# Mutating a minibinder against Adaptin ear-binding coat-associated protein 1

The target is Adaptin ear-binding coat-associated protein 1, modelled with this sequence: MATELEYESVLCVKPDVSVYRIPPRASNRGYRASDWKLDQPDWTGRLRITSKGKTAYIKLEDKVSGELFAQAPVEQYPGIAVETVTDSSRYFVIRIQDGTGKRTGILSGTKLGKQVGKAGI

The starting binder is: MSEDEELEPVEEFVRSKRIGKTTLSMTATLYRKKDGKYRLKYYMDAFDENGKRIEPPKLIGEVDITEDEIPDFEENHFLLFLLYVVNQSENQ

Here is the predicted structure of the unmutated complex.
């Protein structure tokens, strides 16, 4: 009984983000963007945040083809899947995965457009 | 350390969503620091069906930012709130 993905909802789209790979850290100190070399992104493209069940997905997709580069399943926030960076709001540490395994990446983006499916009071 | 001293609140957004009998809330407060730079603080709360806080507010994020990052504040708060409530929001 394969589950249909019709229930997946797009919650947000950011059309222009960059991903930088960072080495794994065994430190409990907070992440700082100033500790990284952020001059050449390892990937650029589009970000979508979707939900399916109780899991959010941060999907990184090619701007033109829509091909999935990687995604970060987020089963809990706060949690290890997405972490803030202490010296900038423009970067997040995300634990992305592709067909080769899990990786840690930094998400960077510019402010563009409006969120899809925004909720608020 | 220096990030915790004299903070003047400037702007605040609160987002809430009811999930079952619980209301989840995330507050993002922008502060001006003494040196003219800024600090964002994110707190989460949860309230029962009678509006009583289930636990003390929990600080879940604290970010030093520059003035040019302020326009991103509301969107970033929304993104983090989405991540928070999705894990809870498929009520039943």
């Amino acid at each position: 009984m394969a589950t249909e993905l019709e229930y997946e909802s797009v919650l947000c789209v950011k059309p222009d983000v960059s991903v930088y790979r960072i080495p794994p850290r065994a430190s409990n100190r907070g992440y700082r963007a100033s500790d990284w070399k952020l001059d050449q992104p390892d990937w650029t493209g589009r970000l979508r945040i979707t939900s399916k069940g109780k899991t959010a997905y941060i999907k990184l997709e090619d701007k033109v083809s829509g091909e999935l580069f990687a995604q970060a399943p987020v089963e809990q926030y706060p949690g290890i899947a997405v972490e803030t960076v202490t010296d900038s709001s423009r970067y997040f540490v995300i634990r992305i995965q592709d067909g080769t395994g899990k990786r840690t990446g930094i998400l960077s983006g510019t402010k563009l457009g409006k969120q899809v499916g925004k909720a608020g009071i | 350390m220096s990030e915790d001293e004299e903070l003047e609140p400037v702007e605040e957004f609160v987002r809430s969503k009811r999930i079952g009998k619980t209301t989840l809330s995330m507050t993002a407060t922008l502060y001006r620091k003494k040196d003219g730079k800024y600090r964002l603080k994110y707190y989460m709360d949860a309230f029962d069906e009678n509006g009583k806080r289930i636990e003390p507010p929990k600080l879940i994020g604290e970010v030093d930012i520059t003035e040019d990052e302020i326009p991103d504040f509301e969107e970033n708060h929304f993104l983090l709130f989405l991540l928070y409530v999705v894990n809870q929001s498929e009520n039943q």

Every structure and change in binding described here is a computed prediction, and none has been measured.

## Round 1: F13Y

Against the target, the F13Y variant is predicted to perform on par with the starting design. Binder position 13 lies in the first strand, where neither phenylalanine nor tyrosine keeps up a contact with the target, so the added hydroxyl has no partner there. Binder V63 loses touch with target S89 at no apparent cost. The starting design stays.

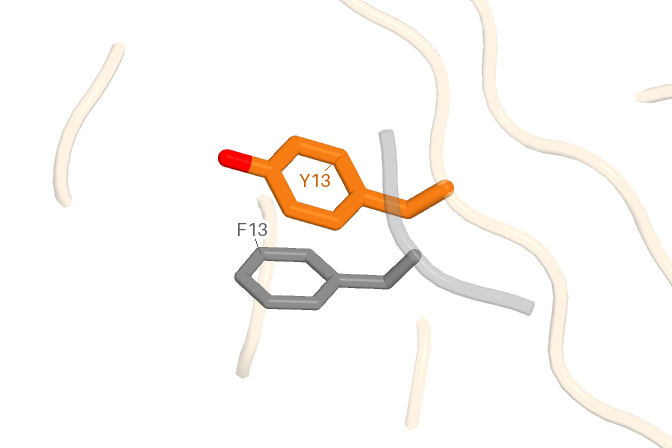
Binder mutation F13Y, with the old side chain in gray and the new one in orange; target residues, blue in these close-ups, are too far away to appear here. Throughout, dashed lines are the polar contacts of just the one model drawn; only those that persist from model to model count as bonds in the text.

## Round 2: V14L

Next comes V14L, and the predicted call is that it does nothing much to binding. This neighbouring strand position also sits outside the interface, and the extra carbon of leucine does not bridge the gap. Elsewhere, binder L79 picks up target K14 while binder V63 lets go of target S89. The mutation is not kept.

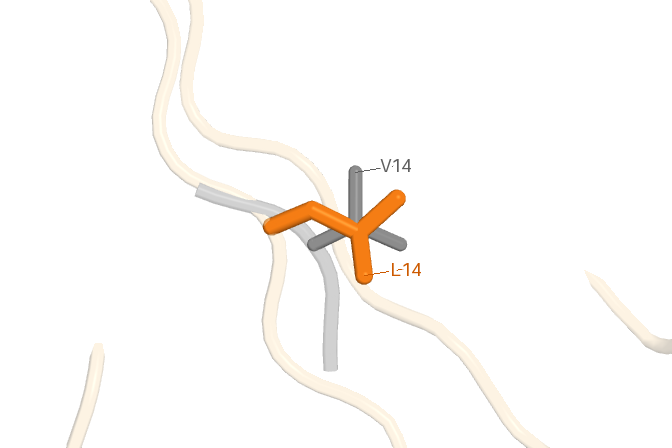
Binder mutation V14L, with no target residue near enough to draw.

## Round 3: R15M and E75S

It would seem that R15M with E75S leaves predicted affinity lower. Binder position 15, in the first strand, has no lasting target contact as either residue. Binder E75, on the helix, forms a salt bridge with target K14, which serine reduces to a hydrogen bond.

Binder M26 and Y84 also come away from target Y77, and binder N87 loses its hydrogen bond to the backbone of target E75, although binder V86 gains target K54. Giving up the charge pair is a plausible cause, but R15M could contribute through the binder's fold. Both mutations are dropped.

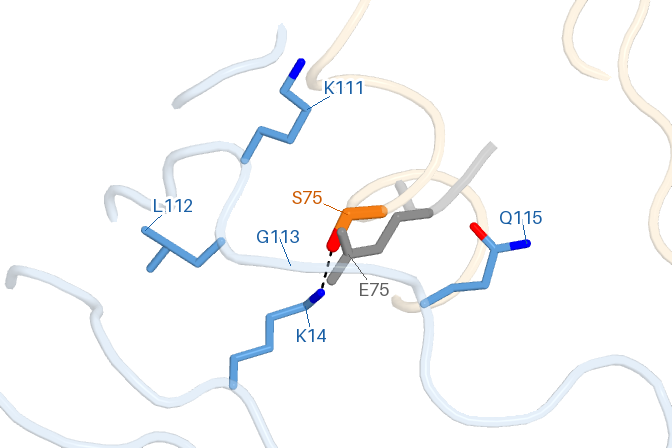
Binder mutation E75S, shown with target K14, K111, L112, G113 and Q115.

## Round 4: D64R

The way I read the prediction, D64R is a non-event for binding. Binder D64, in the fourth strand, hydrogen bonds backbone to backbone with target T86 and S88. Arginine keeps those bonds and also rests against target D87, without a salt bridge. Binder L83 gains target I49, and binder V63 loses target S89.

Main-chain bonds do not need a particular side chain, which probably explains why even a charge reversal is tolerated. D64 stays.

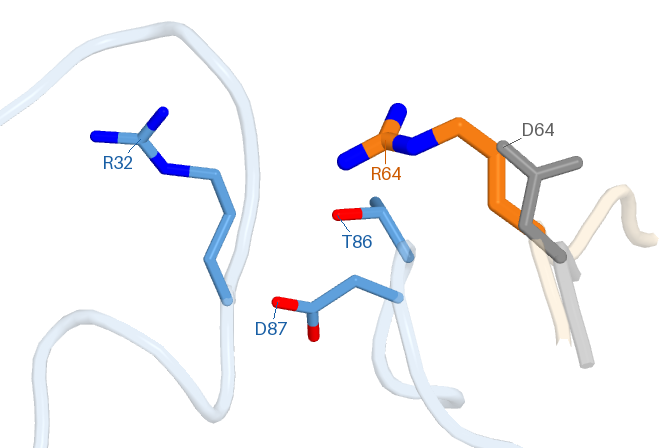
Binder mutation D64R, shown with target R32, T86 and D87.

## Round 5: L82A

Per the model, binding after L82A moves downward relative to the best design so far. Binder L82 reaches from the helix to L11 on a target strand, a hydrophobic pairing that alanine is too short to do more than graze.

The effects spread: binder M26 loses target Y77, binder M44 loses target P78, and binder D64 loses its backbone bond to target S88, while binder V86 gains target K54. I infer that leucine's fit against target L11 helps seat the whole binder. L82 is retained.

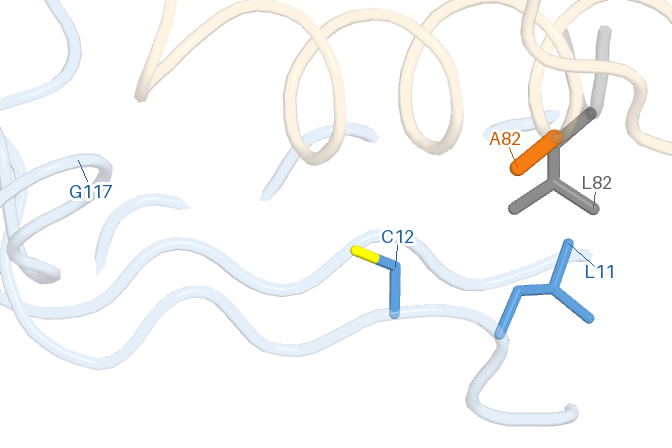
Binder mutation L82A, shown with target L11, C12 and G117.

## Round 6: E69I and E74L

On this prediction, E69I with E74L would make binding much weaker. Both are on the binder's helix. E74 has no regular target contact, but E69 hydrogen bonds to target S88 and the backbone of target S89, and lies against target R90. Isoleucine's side chain cannot make such bonds.

The model cannot place this variant on the target with confidence, so there are no new contacts to interpret. Removing a polar anchor is the obvious suspect, though E74L is never tested separately. Neither is carried forward.

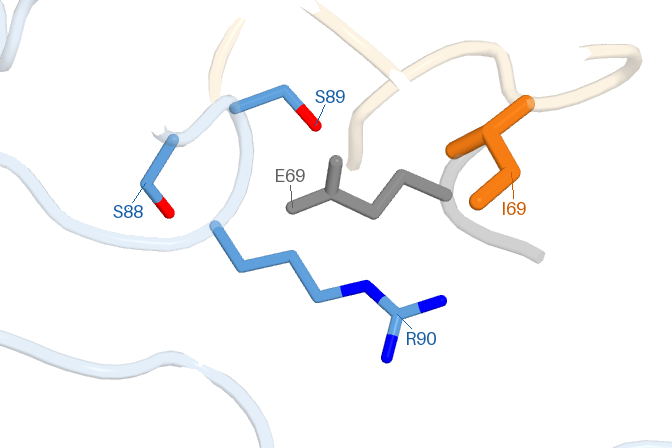
Binder mutation E69I, shown with target S88, S89 and R90.

## Round 7: M44L

The M44L variant is predicted to perform better against the target than the best design so far. Binder position 44, in the third strand, touches target P78 both before and after. Leucine is similarly hydrophobic but branched and less flexible, so it may settle more neatly against the proline ring.

Binder L79 also gains target K14, but that happens in round 2 without any benefit, so the contacts alone do not account for the improvement. M44L is carried forward.

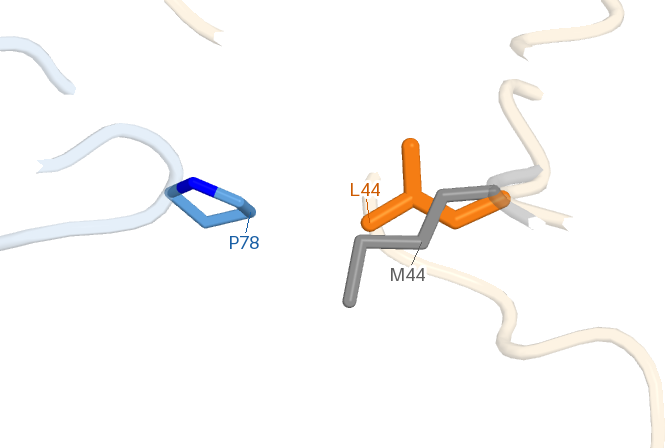
Binder mutation M44L, shown with target P78.

## Round 8: L82Y

For L82Y, the predicted call is reduced binding. Tyrosine keeps the contact that binder L82 has with target L11, extends to target I49 and S51, and hydrogen bonds to S51. Meanwhile, binder L79 leaves target C12 and K14 for I49.

The larger ring seems to gain its contacts by disturbing a neighbour. Together with round 5, this suggests a site sized for leucine, with alanine too small and tyrosine too bulky. The best design so far keeps L82.

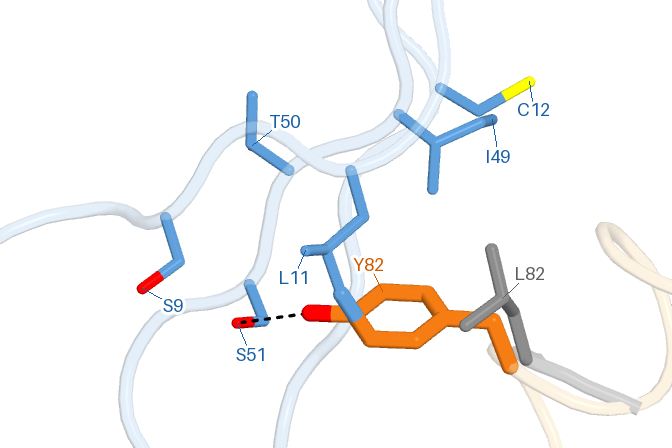
Binder mutation L82Y, shown with target residues including L11, C12, I49 and S51.

## Round 9: L44E and D64E

It would seem from the model that L44E with D64E leaves affinity lower. Glutamate at binder position 44 only brushes target P78, where leucine sits snugly. At binder position 64, the backbone bonds to target T86 and S88 survive.

Since position 64 also tolerates arginine, I suspect the charge placed beside a nonpolar proline ring, although this pair does not isolate it. Both mutations are discarded.

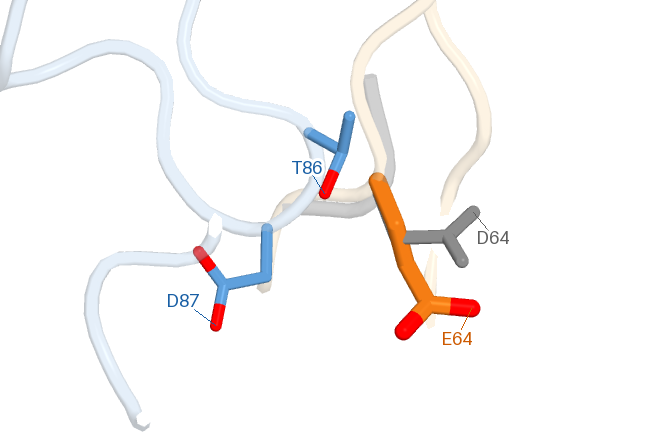
Binder mutation D64E, shown with target T86 and D87.

## Round 10: P9K and G61A

As I see it, P9K with G61A is a predicted gain for binding. Binder position 9, in the first strand, stays clear of the target as proline or lysine. In the fourth strand, G61 has no stable contact, whereas alanine's methyl group meets target T84. Binder E69 gives up some close contact with target S88.

The methyl may fill a small gap. Replacing proline and glycine could also steady the strands, as both residues tend to fit poorly in sheets. The credit cannot be divided, and both mutations join M44L in the best design so far.

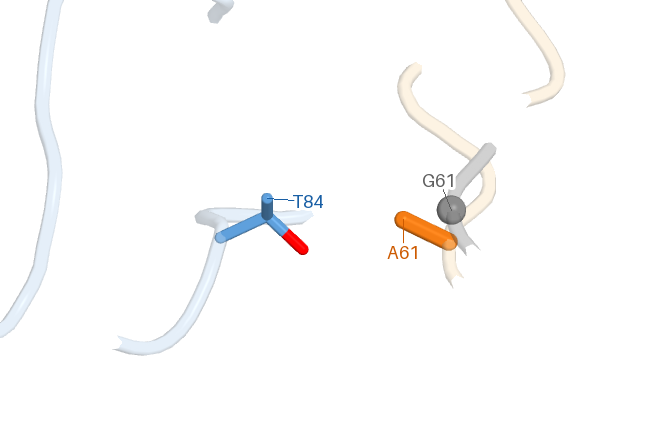
Binder mutation G61A, shown with target T84.

## Round 11: L82A and E90K

Per the model, L82A with E90K sends binding sharply downward. Binder E90, in the loop after the helix, only skims target K54. Lysine there hydrogen bonds to the K54 backbone and forms a salt bridge with target E75. Alanine at binder position 82 still touches target L11, but the binder shifts on the target.

In that new position, binder L83, V85 and N87 gain contacts with target I49, L11 and Y77, respectively. Binder L44 and I60 both lose target P78, and binder V63 loses target S89. The new salt bridge apparently cannot make up for the displaced strands. L82A is already unfavorable alone, and the effect of E90K by itself is unknown. Neither is kept.

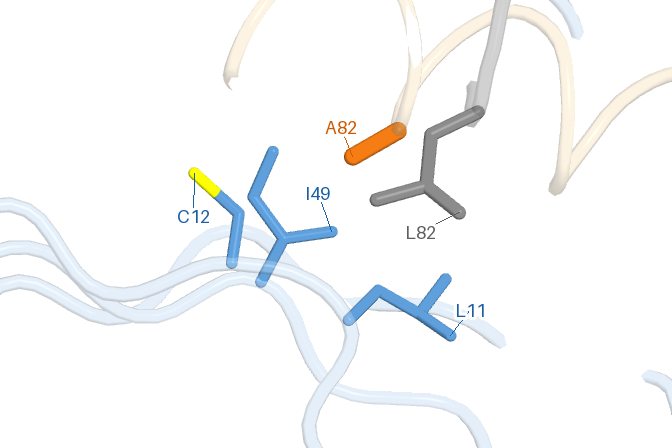
Binder mutation L82A, shown with target L11, C12 and I49.

## Round 12: V63T

On this prediction, V63T would make binding about the same. Binder V63, in the fourth strand, lies against target S88 and S89. Threonine has a similar shape, touches target T86 and S88, and adds a hydrogen bond to the backbone of target V85. Binder E69 regains its close contact with target S88, and binder L83 reaches target I49.

The new bond may simply repay the cost of taking a hydroxyl out of water. V63 remains.

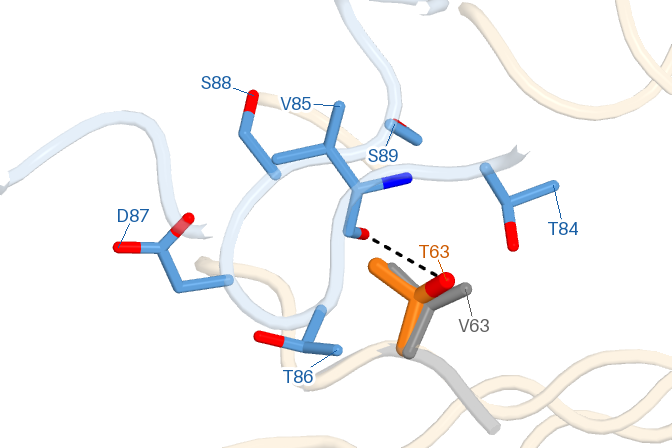
Binder mutation V63T, shown with the target stretch from T84 to S89.

## Round 13: P71H

The P71H variant is expected to perform on a level with the best design so far. Binder P71 is in the helix and makes no consistent target contact. Histidine just grazes target K118, probably too lightly to matter. The mutation is left out.

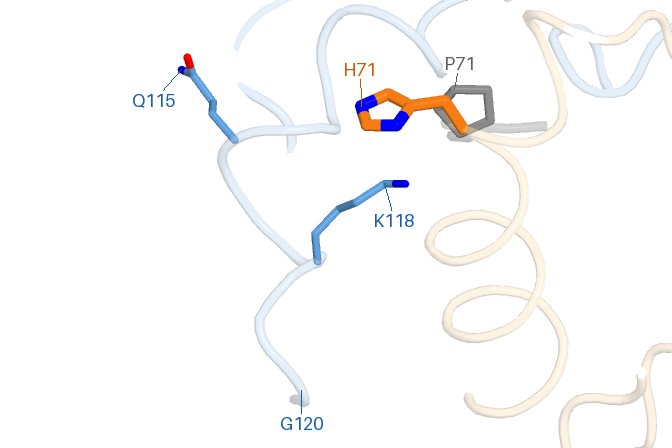
Binder mutation P71H, shown with target Q115, K118 and G120.

## Round 14: F73I

With F73I, the predicted call is enhanced binding. Neither phenylalanine nor isoleucine at this binder helix position holds a contact with the target, so the contacts do not explain the result. Isoleucine might fit better within the binder and help position the helix, but that is a guess. F73I is added to the best design so far.

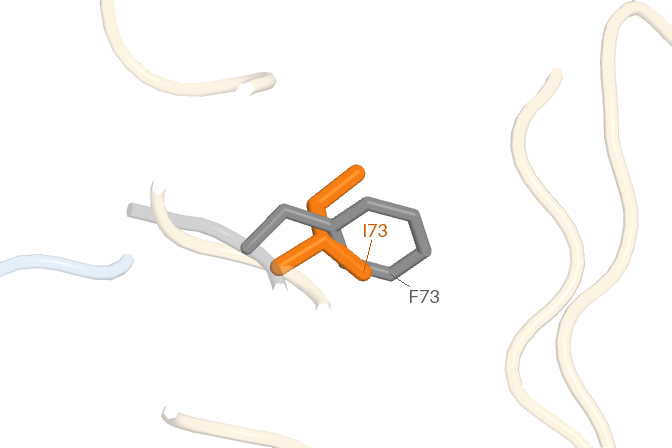
Binder mutation F73I, with no target residue within drawing range.

## Round 15: L80Y

It would seem that L80Y lowers the computed affinity. Binder L80 projects from the helix onto the aromatic rings of target Y77 and F92. Tyrosine keeps Y77 but trades F92 for target T84, and binder M26 loses its own contact with target Y77.

The longer, more polar side chain likely fits this hydrophobic patch less well than leucine does. L80 stays.

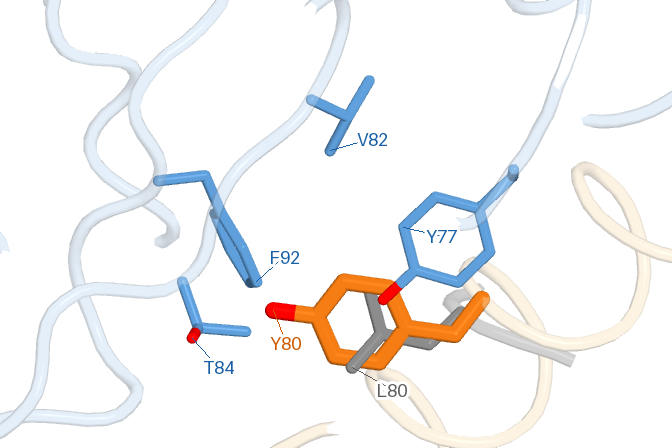
Binder mutation L80Y, shown with target Y77, V82, T84 and F92.

## Round 16: M1G

To my eye, M1G makes no real difference to predicted binding. The binder's first residue sits in a terminal loop and does not engage the target in either form, so removing its side chain costs no contact. The best design so far is unchanged.

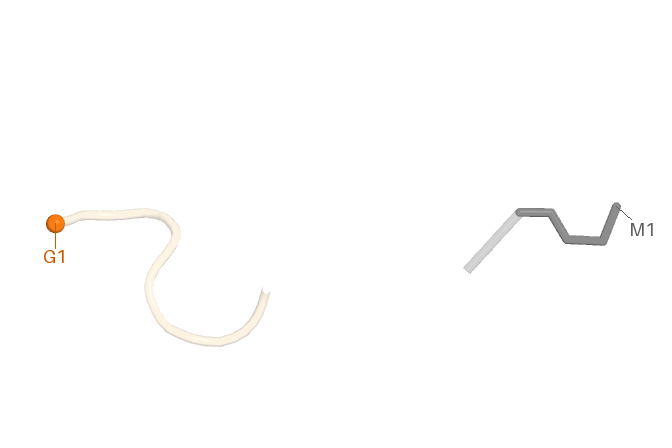
Binder mutation M1G, with the old binder laid onto the new pose and no target residue close enough to show.

## Round 17: L44F and V63R

Per the model, binding after L44F with V63R drops steeply. Phenylalanine at binder position 44 keeps target P78 and extends to target Y77, while binder M26 loses Y77. Arginine at binder position 63 spreads across target T84, T86 and S89 and hydrogen bonds to the backbone of target S88. Binder E69 also moves closer against S88.

Both side chains are larger than those they replace and may crowd the binder's strands against the target, though I cannot tell which matters more. Neither is carried forward.

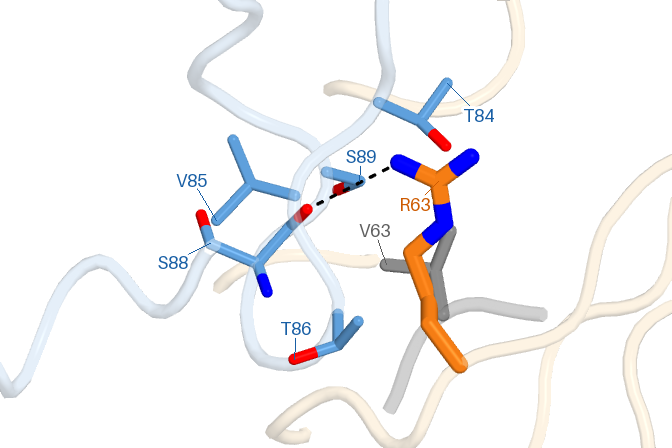
Binder mutation V63R, shown with target T84, V85, T86, S88 and S89.

## The final design and what the target wants

The best design overall carries P9K, M44L, G61A and F73I. It is predicted to bind far better than the starting design, and its interface is modelled with confidence.

Its sequence is: MSEDEELEKVEEFVRSKRIGKTTLSMTATLYRKKDGKYRLKYYLDAFDENGKRIEPPKLIAEVDITEDEIPDIEENHFLLFLLYVVNQSENQ

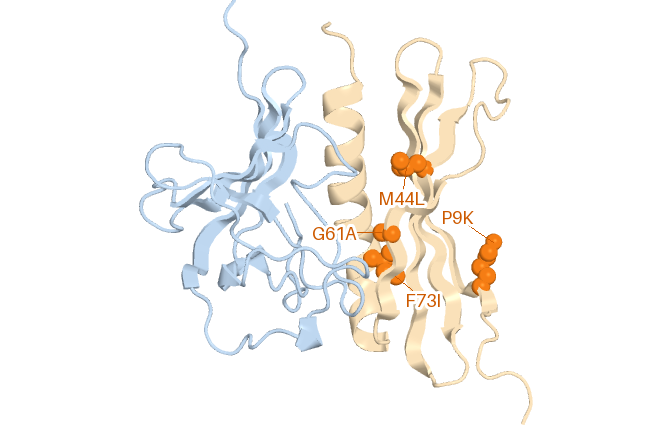
The final complex, with the target in pale blue, the binder in pale orange and the side chains that differ from the start as orange spheres.

The predictions favor medium-sized aliphatic side chains on the target's hydrophobic patches: binder L82 against target L11, binder L80 against target Y77 and F92, and binder L44 against target P78. Binder M26, I60, L79, L83 and Y84 complete this surface but are not mutated here. Every variant that loses the contact between binder M26 and target Y77 fares worse, although that may be a symptom of poor fit.

Around those patches, the modelled interface relies on polar partners. Binder D68 and D72 pair with target R90, binder E75 pairs with target K14, and binder E69 and N76 hydrogen bond to the target loop around S89. Binder N87 bonds to the backbone of target E75. Variants that replace binder E69 or E75 do worse, each alongside another mutation, so keeping those acids is the cautious choice.

Along the fourth strand, the predictions favor small side chains: alanine at binder position 61, which arrives together with K9, and valine or threonine at 63. Position 64 binds through its backbone and accepts either charge. Isoleucine is preferred to phenylalanine at binder position 73, despite having no direct contact.

The predictions argue against shrinking binder L82 or putting tyrosine at 80 or 82. Less firmly, because these come from paired mutations, they disfavor a charge or an aromatic ring at 44 and arginine at 63. Above all, they favor preserving the existing fit, since several variants gain hydrogen bonds or a salt bridge and are still predicted to bind more weakly.